User: A phenylalanine on one strand of my target, a DUF4286 family protein from Bacteroidota, faces a 71-residue minibinder. How do the two fit together?

Target: MILYNVTISIDENSEEKWLSWMRETHIPDVLKTNCFLECTISRIKAEEEGGKTYAIMYTCESKEKMDHYQKTFSPALQNDHNKLFAGKFAAFRTFLEVIEKFDGAR

Starting binder: MLIIRLLSMEKDEEGIYTLRFEFEGEEFEIEVNTGDGPVSNREVIRMAQRLLRAYLQSQGYYDIEFEPVNQ

Backbone model:
């Protein structure tokens, strides 16, 4: 299992539009590829000026599906994001291999 | 005080900058897509620094500074 995490810093003036588009269009489109089991979007708690930083974490069940996404779907989906928000964001990508998942008691 | 250094900054044919930073012996690769707009190198660096500062703060690093970039 692989966690694909995208950290994005988005300009303050574009944040509301970006978050709405992420929620309503982009994340759903990524999930429609059937390469990921789920997505969590979180705001990073930090002191920032001029922008806000988010972590978008997709859960992928295998390296094979992760590689398929990167080859087949990622270029077009990143292009869609870039066309709307070019010049408004910076991105940092992390791939995490899950060693073990622990469940908490309810 | 902990110092972050900019190691390199490269731009591809599509207007995507890749900036590499070094912090405590580790490298961080930050992507900034400028599209077709005229975005200065200073602005690109500022956008990348903003991301990396927020990320490192989320990892528990405070009192960090960026080494000045010559202008």
């Amino acid at each position: 299992m692989i966690l694909y995490n995208v950290t994005i810093s988005i300009d303050e003036n574009s944040e509301e539009k970006w978050l709405s588009w992420m929620r309503e269009t982009h994340i759903p489109d990524v999930l429609k590829t059937n390469c990921f089991l789920e997505c969590t979007i979180s705001r990073i708690k930090a002191e920032e000026e001029g922008g806000k930083t988010y972590a978008i974490m997709y859960t992928c069940e295998s390296k094979e599906k992760m590689d398929h996404y990167q080859k087949t779907f990622s270029p077009a989906l990143q292009n869609d994001h870039n066309k709307l928000f070019a010049g408004k964001f910076a991105a940092f990508r992390t791939f995490l291999e899950v060693i073990e998942k622990f469940d908490g008691a309810r | 005080m902990l110092i972050i250094r900019l190691l390199s900054m490269e731009k591809d044919e599509e207007g995507i900058y890749t900036l590499r930073f070094e912090f405590e012996g580790e490298e961080f690769e930050i992507e900034v897509n400028t599209g077709d707009g005229p975005v200065s190198n200073r602005e690109v660096i500022r956008m990348a620094q903003r991301l990396l500062r927020a990320y490192l703060q989320s990892q528990g690093y405070y009192d960090i500074e960026f080494e000045p970039v010559n202008q």

Model: That residue is the target's F92, and the binder surrounds it with F28 and I30 from strand 3 and L51 and Y55 from helix 1. Binder E31 pairs backbone to backbone with target A91 and forms a salt bridge with target R93. Along the binder's helix, R50, A54 and Q57 meet the target's stretch from A46 to T53. All the structures here are modeled, and each binding outcome is a prediction drawn from them rather than a measurement.

User: What does I30F do on the binder's strand 3?

Model: The candidate ranks far lower than the start. Phenylalanine still rests against target F92, but binder L51 loses its contact with target I8. The larger ring may crowd the hydrophobic cluster and disturb the helix.

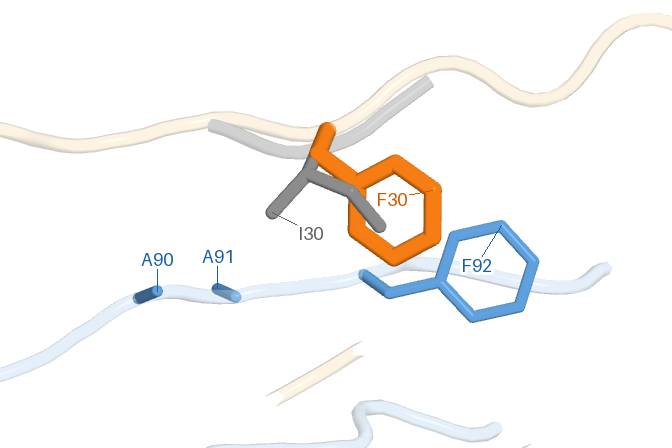
I30F beside target A90, A91 and F92, with the old side chain gray, the new one orange and target residues blue. In every panel, a dashed line is a polar contact in that particular model; the text counts only contacts that most of the models share.

User: And A54N, on the helix?

Model: Predicted affinity falls sharply. Alanine fits against target E48 and T53, whereas asparagine hydrogen-bonds to T53. The binder's strand 3 gains hydrogen bonds too, but binder V32, N33 and M47 lose packing with target A90, N82 and K88, respectively. The added bonds apparently cannot make up for the altered fit.

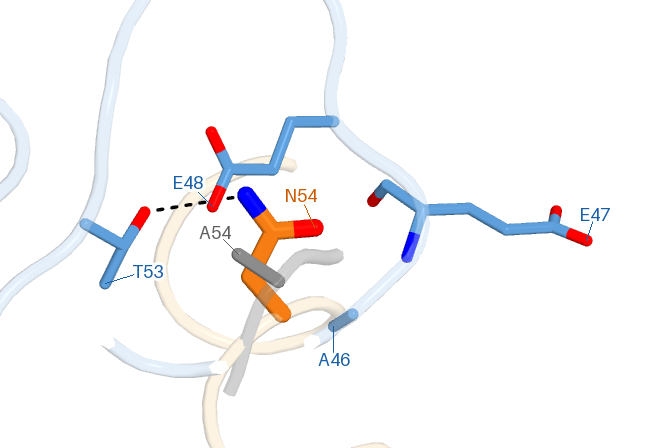
A54N with target A46, E47, E48 and T53.

User: How does I30L compare with the start?

Model: It is predicted to bind worse. Leucine keeps the contact with target F92, and binder R50 even gains packing against target D11, so the contacts do not explain the drop. Isoleucine's branching near the backbone may suit a strand better.

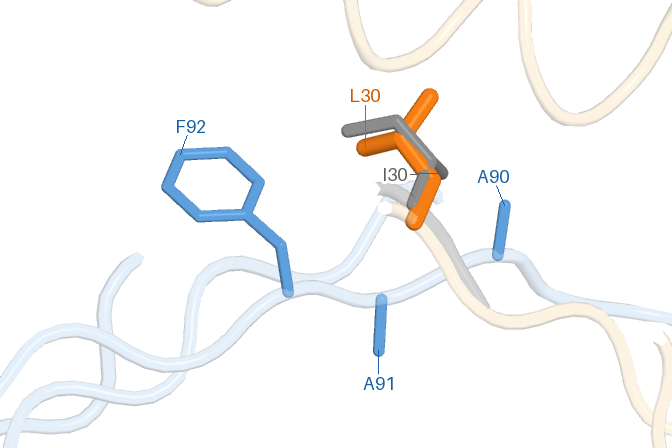
I30L with target A90, A91 and F92.

User: What about A54W?

Model: That swap is computed to be strongly unfavorable. Where alanine nestles against target E48 and T53, the tryptophan candidate has no reliably modeled arrangement. Its contacts are therefore unknown, though too much bulk is a plausible cause.

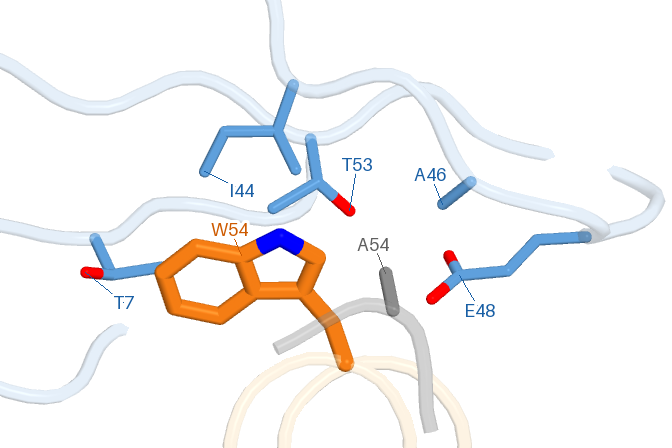
A54W with target T7, I44, A46, E48 and T53.

User: What happens with R50H, a helical turn away?

Model: It ranks far lower, so the start remains the working design. Arginine forms a salt bridge with target D11 and hydrogen-bonds to target S9 and the G50 backbone. Histidine, shorter and mostly neutral, trades these for a hydrogen bond to target E48, probably a poor exchange. Binder V32, N33 and M47 also lose some packing.

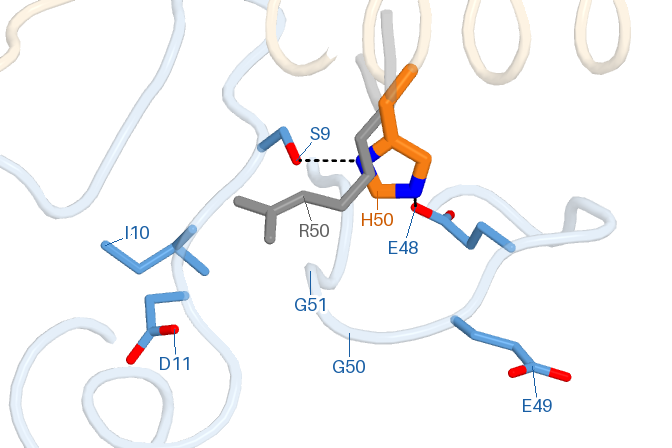
R50H amid target S9, D11, E48, G50 and G51.

User: And M47L, on the same helix?

Model: Predicted affinity rises, and this candidate becomes the working design. Methionine lies against target K88 and F89, while leucine only grazes target D11, G87, F89 and A90. Lighter contact does not explain a gain, but leucine is less flexible and may cost less to hold in place.

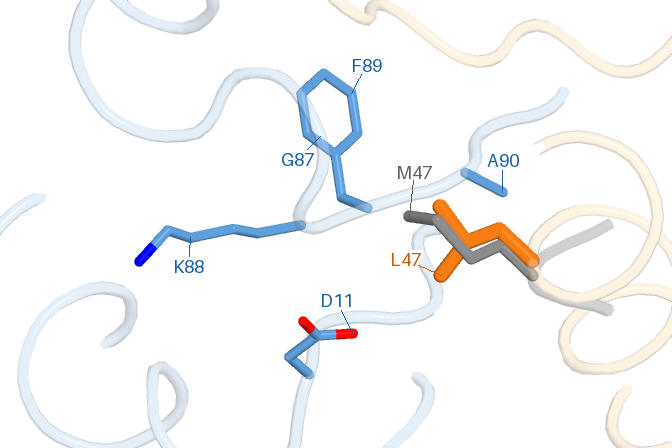
M47L with target D11, G87, K88, F89 and A90.

User: With L47 in place, how does A54Y fare?

Model: It is predicted to bind much worse. Alanine's fit against target E48 and T53 gives way to a complex too uncertain to interpret. With asparagine and tryptophan also far behind, this spot seems to have room only for a small side chain.

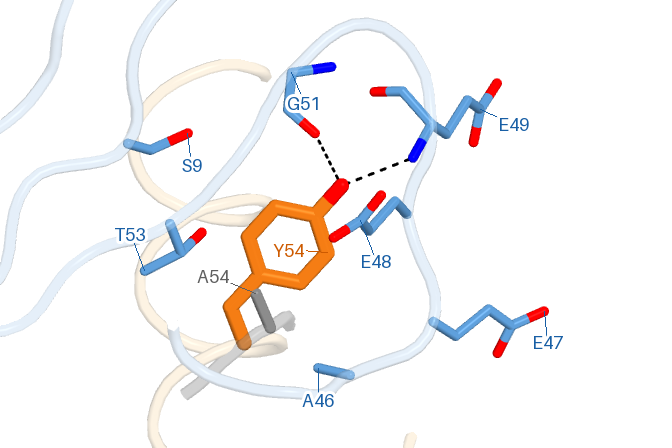
A54Y near target S9, A46, E48, G51 and T53.

User: What does I30L do in this background?

Model: The ranking is about level, and I30 stays. Isoleucine sits against target F92, while leucine now just brushes A91 and F92. The same swap ranks lower in the starting binder, so its cost may depend on its surroundings.

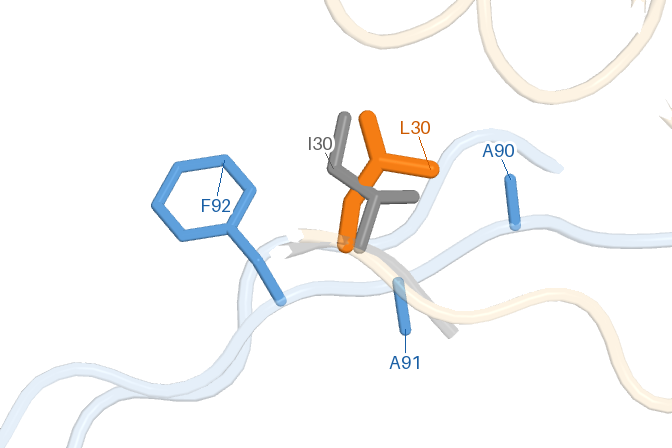
I30L alongside target A91, F92 and A90.

User: How about Q49R on the helix?

Model: Predicted affinity is essentially unchanged, and the swap is not kept. Neither side chain has a lasting contact with the target, so the added charge presumably finds no partner there.

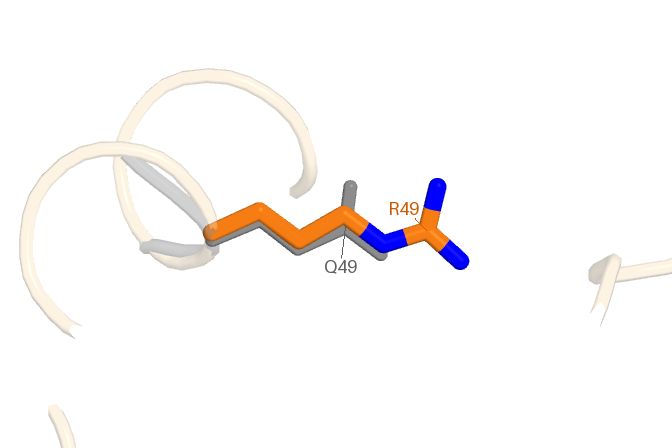
Q49R, with no target residue close enough to draw.

User: And R20I, on strand 2?

Model: This candidate ranks higher, and R20I joins M47L in the working design. Neither residue touches the target steadily, so the interface offers no explanation. Isoleucine favors strands and might stabilize the sheet that presents the binder's strand 3.

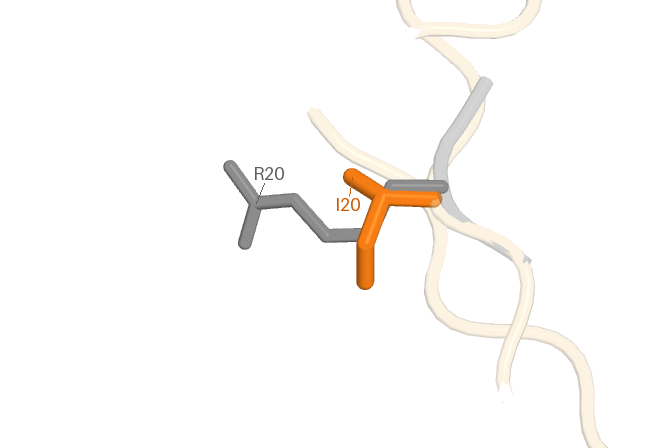
R20I, with no target residue within drawing range.

User: What comes of N33P, on strand 3?

Model: It is computed to be favorable and is carried forward. Like asparagine, proline leans on target N82 and F89 and shares a backbone hydrogen bond with target G87. Since the contacts match, the gain may come from the ring holding the backbone in a suitable shape.

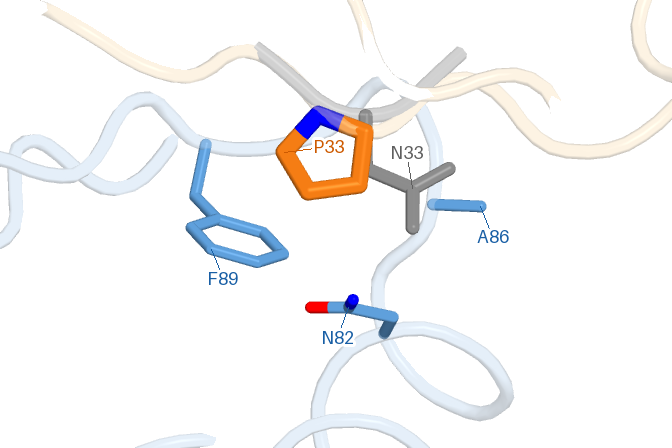
N33P with target N82, A86 and F89.

User: What about V69E, in the loop near the binder's C terminus?

Model: It ranks about the same, so V69 remains. Neither valine nor glutamate engages the target consistently, which probably explains why such different chemistry matters so little.

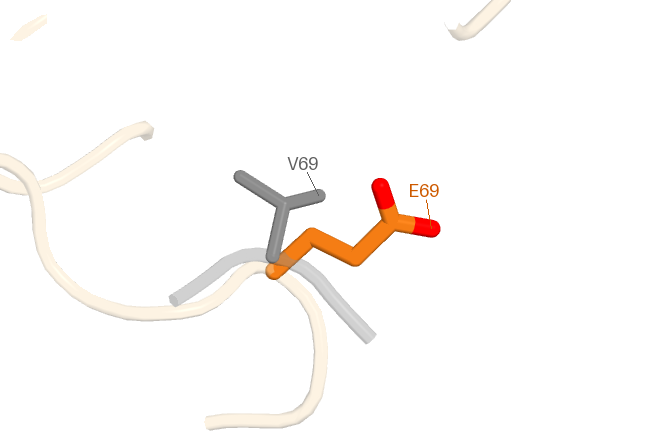
V69E, with no target residue near enough to show.

User: How does V32F fare on strand 3?

Model: Predicted affinity falls steeply. Valine contacts target A90, and phenylalanine extends to G87 and F89 as well. Elsewhere, binder S58 picks up target I44, while binder R50 loses packing against target G50. These distant changes suggest that the ring shifts how the whole binder sits.

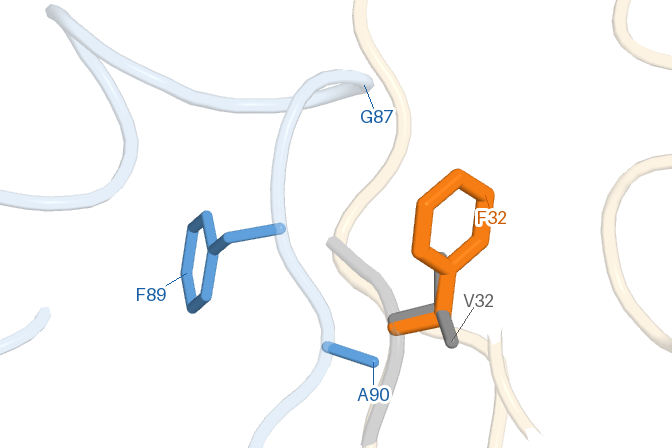
V32F with target G87, F89 and A90.

User: And G35Y, in the loop after that strand?

Model: The swap is computed to be neutral and is left out. Glycine skims target A86, whereas tyrosine hydrogen-bonds to target N79 and lies against N82 and K83. Any benefit may be offset by losing glycine's backbone freedom.

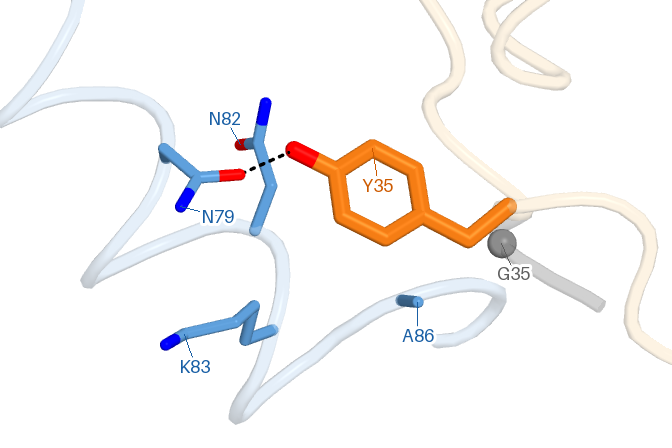
G35Y with target N79, N82, K83 and A86.

User: What does L51Q do on the helix?

Model: The candidate is predicted to bind worse. Leucine spans target T7, I8 and S9 on one strand and A90, A91 and F92 on another. Glutamine adds a hydrogen bond to the T7 backbone but loses I8, A91 and F92. A polar amide probably suits this enclosed spot less well.

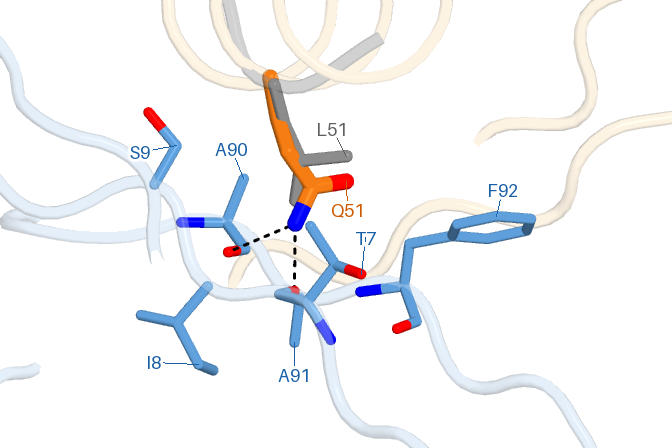
L51Q with target T7, I8, S9, A90, A91 and F92.

User: How about T34V, in the loop after strand 3?

Model: The ranking hardly moves, and T34 stays. Both similarly shaped side chains make only glancing contact with target A86 and G87, so threonine's hydroxyl seems to add little.

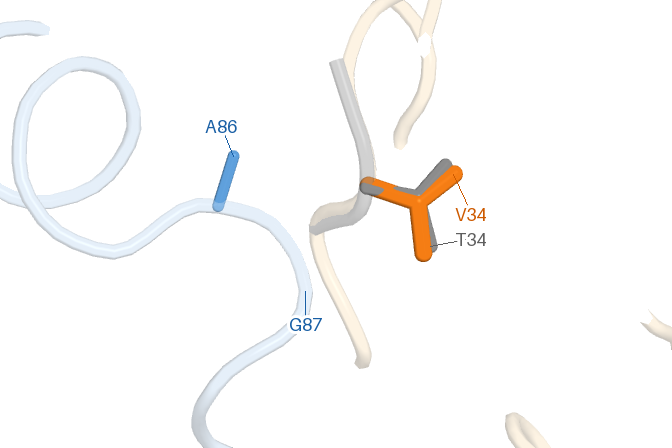
T34V with target A86 and G87.

User: And R50E on the helix?

Model: It is computed to be highly unfavorable. Arginine's salt bridge to target D11 and hydrogen bonds to target S9 and G50 vanish, leaving glutamate faintly touching S9. Its negative charge may also repel D11. Together with R50H, this suggests that the position needs arginine's reach and positive charge.

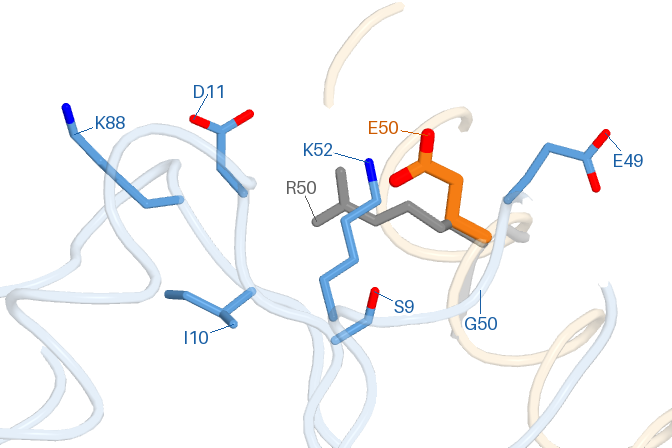
R50E near target S9, D11, E49, G50 and K88.

User: Which design ranks highest overall?

Model: The one carrying R20I/N33P/M47L. It is predicted to bind far better than the start, and its interface is modeled with confidence.

Final binder: MLIIRLLSMEKDEEGIYTLIFEFEGEEFEIEVPTGDGPVSNREVIRLAQRLLRAYLQSQGYYDIEFEPVNQ

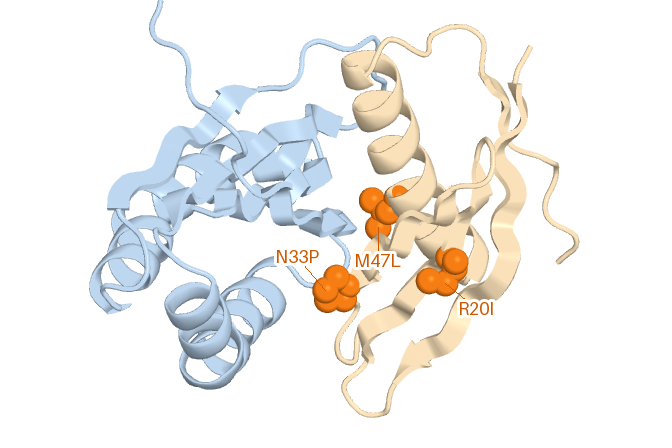
The final complex, with the target pale blue, the binder pale orange and the side chains of R20I/N33P/M47L as orange spheres.

User: So what does this target want from a binder?

Model: The predictions favor a hydrophobic cover over target F92, supplied by binder F28, I30, L51 and Y55. Isoleucine matches or outranks leucine at position 30, and leucine outranks glutamine at 51. On the helix they also favor a long, positive R50 reaching target S9, D11 and G50, and a small A54 against target E48 and T53.

Along the binder's strand 3, they favor a compact V32 against target A90 and proline at 33. Binder E31 bonds with target A91 and R93, and binder Q57 with the target's E47 backbone, though no swap tests them, or F28 and Y55. Binder L47 and I20 are favored despite little or no contact, perhaps through the binder's own fold.

The swaps to avoid, by these predictions, are phenylalanine at binder positions 30 or 32, larger residues at 54, a polar side chain at 51 and the loss of arginine at 50. An extra contact or hydrogen bond does not by itself raise predicted affinity, especially when it disturbs the existing fit.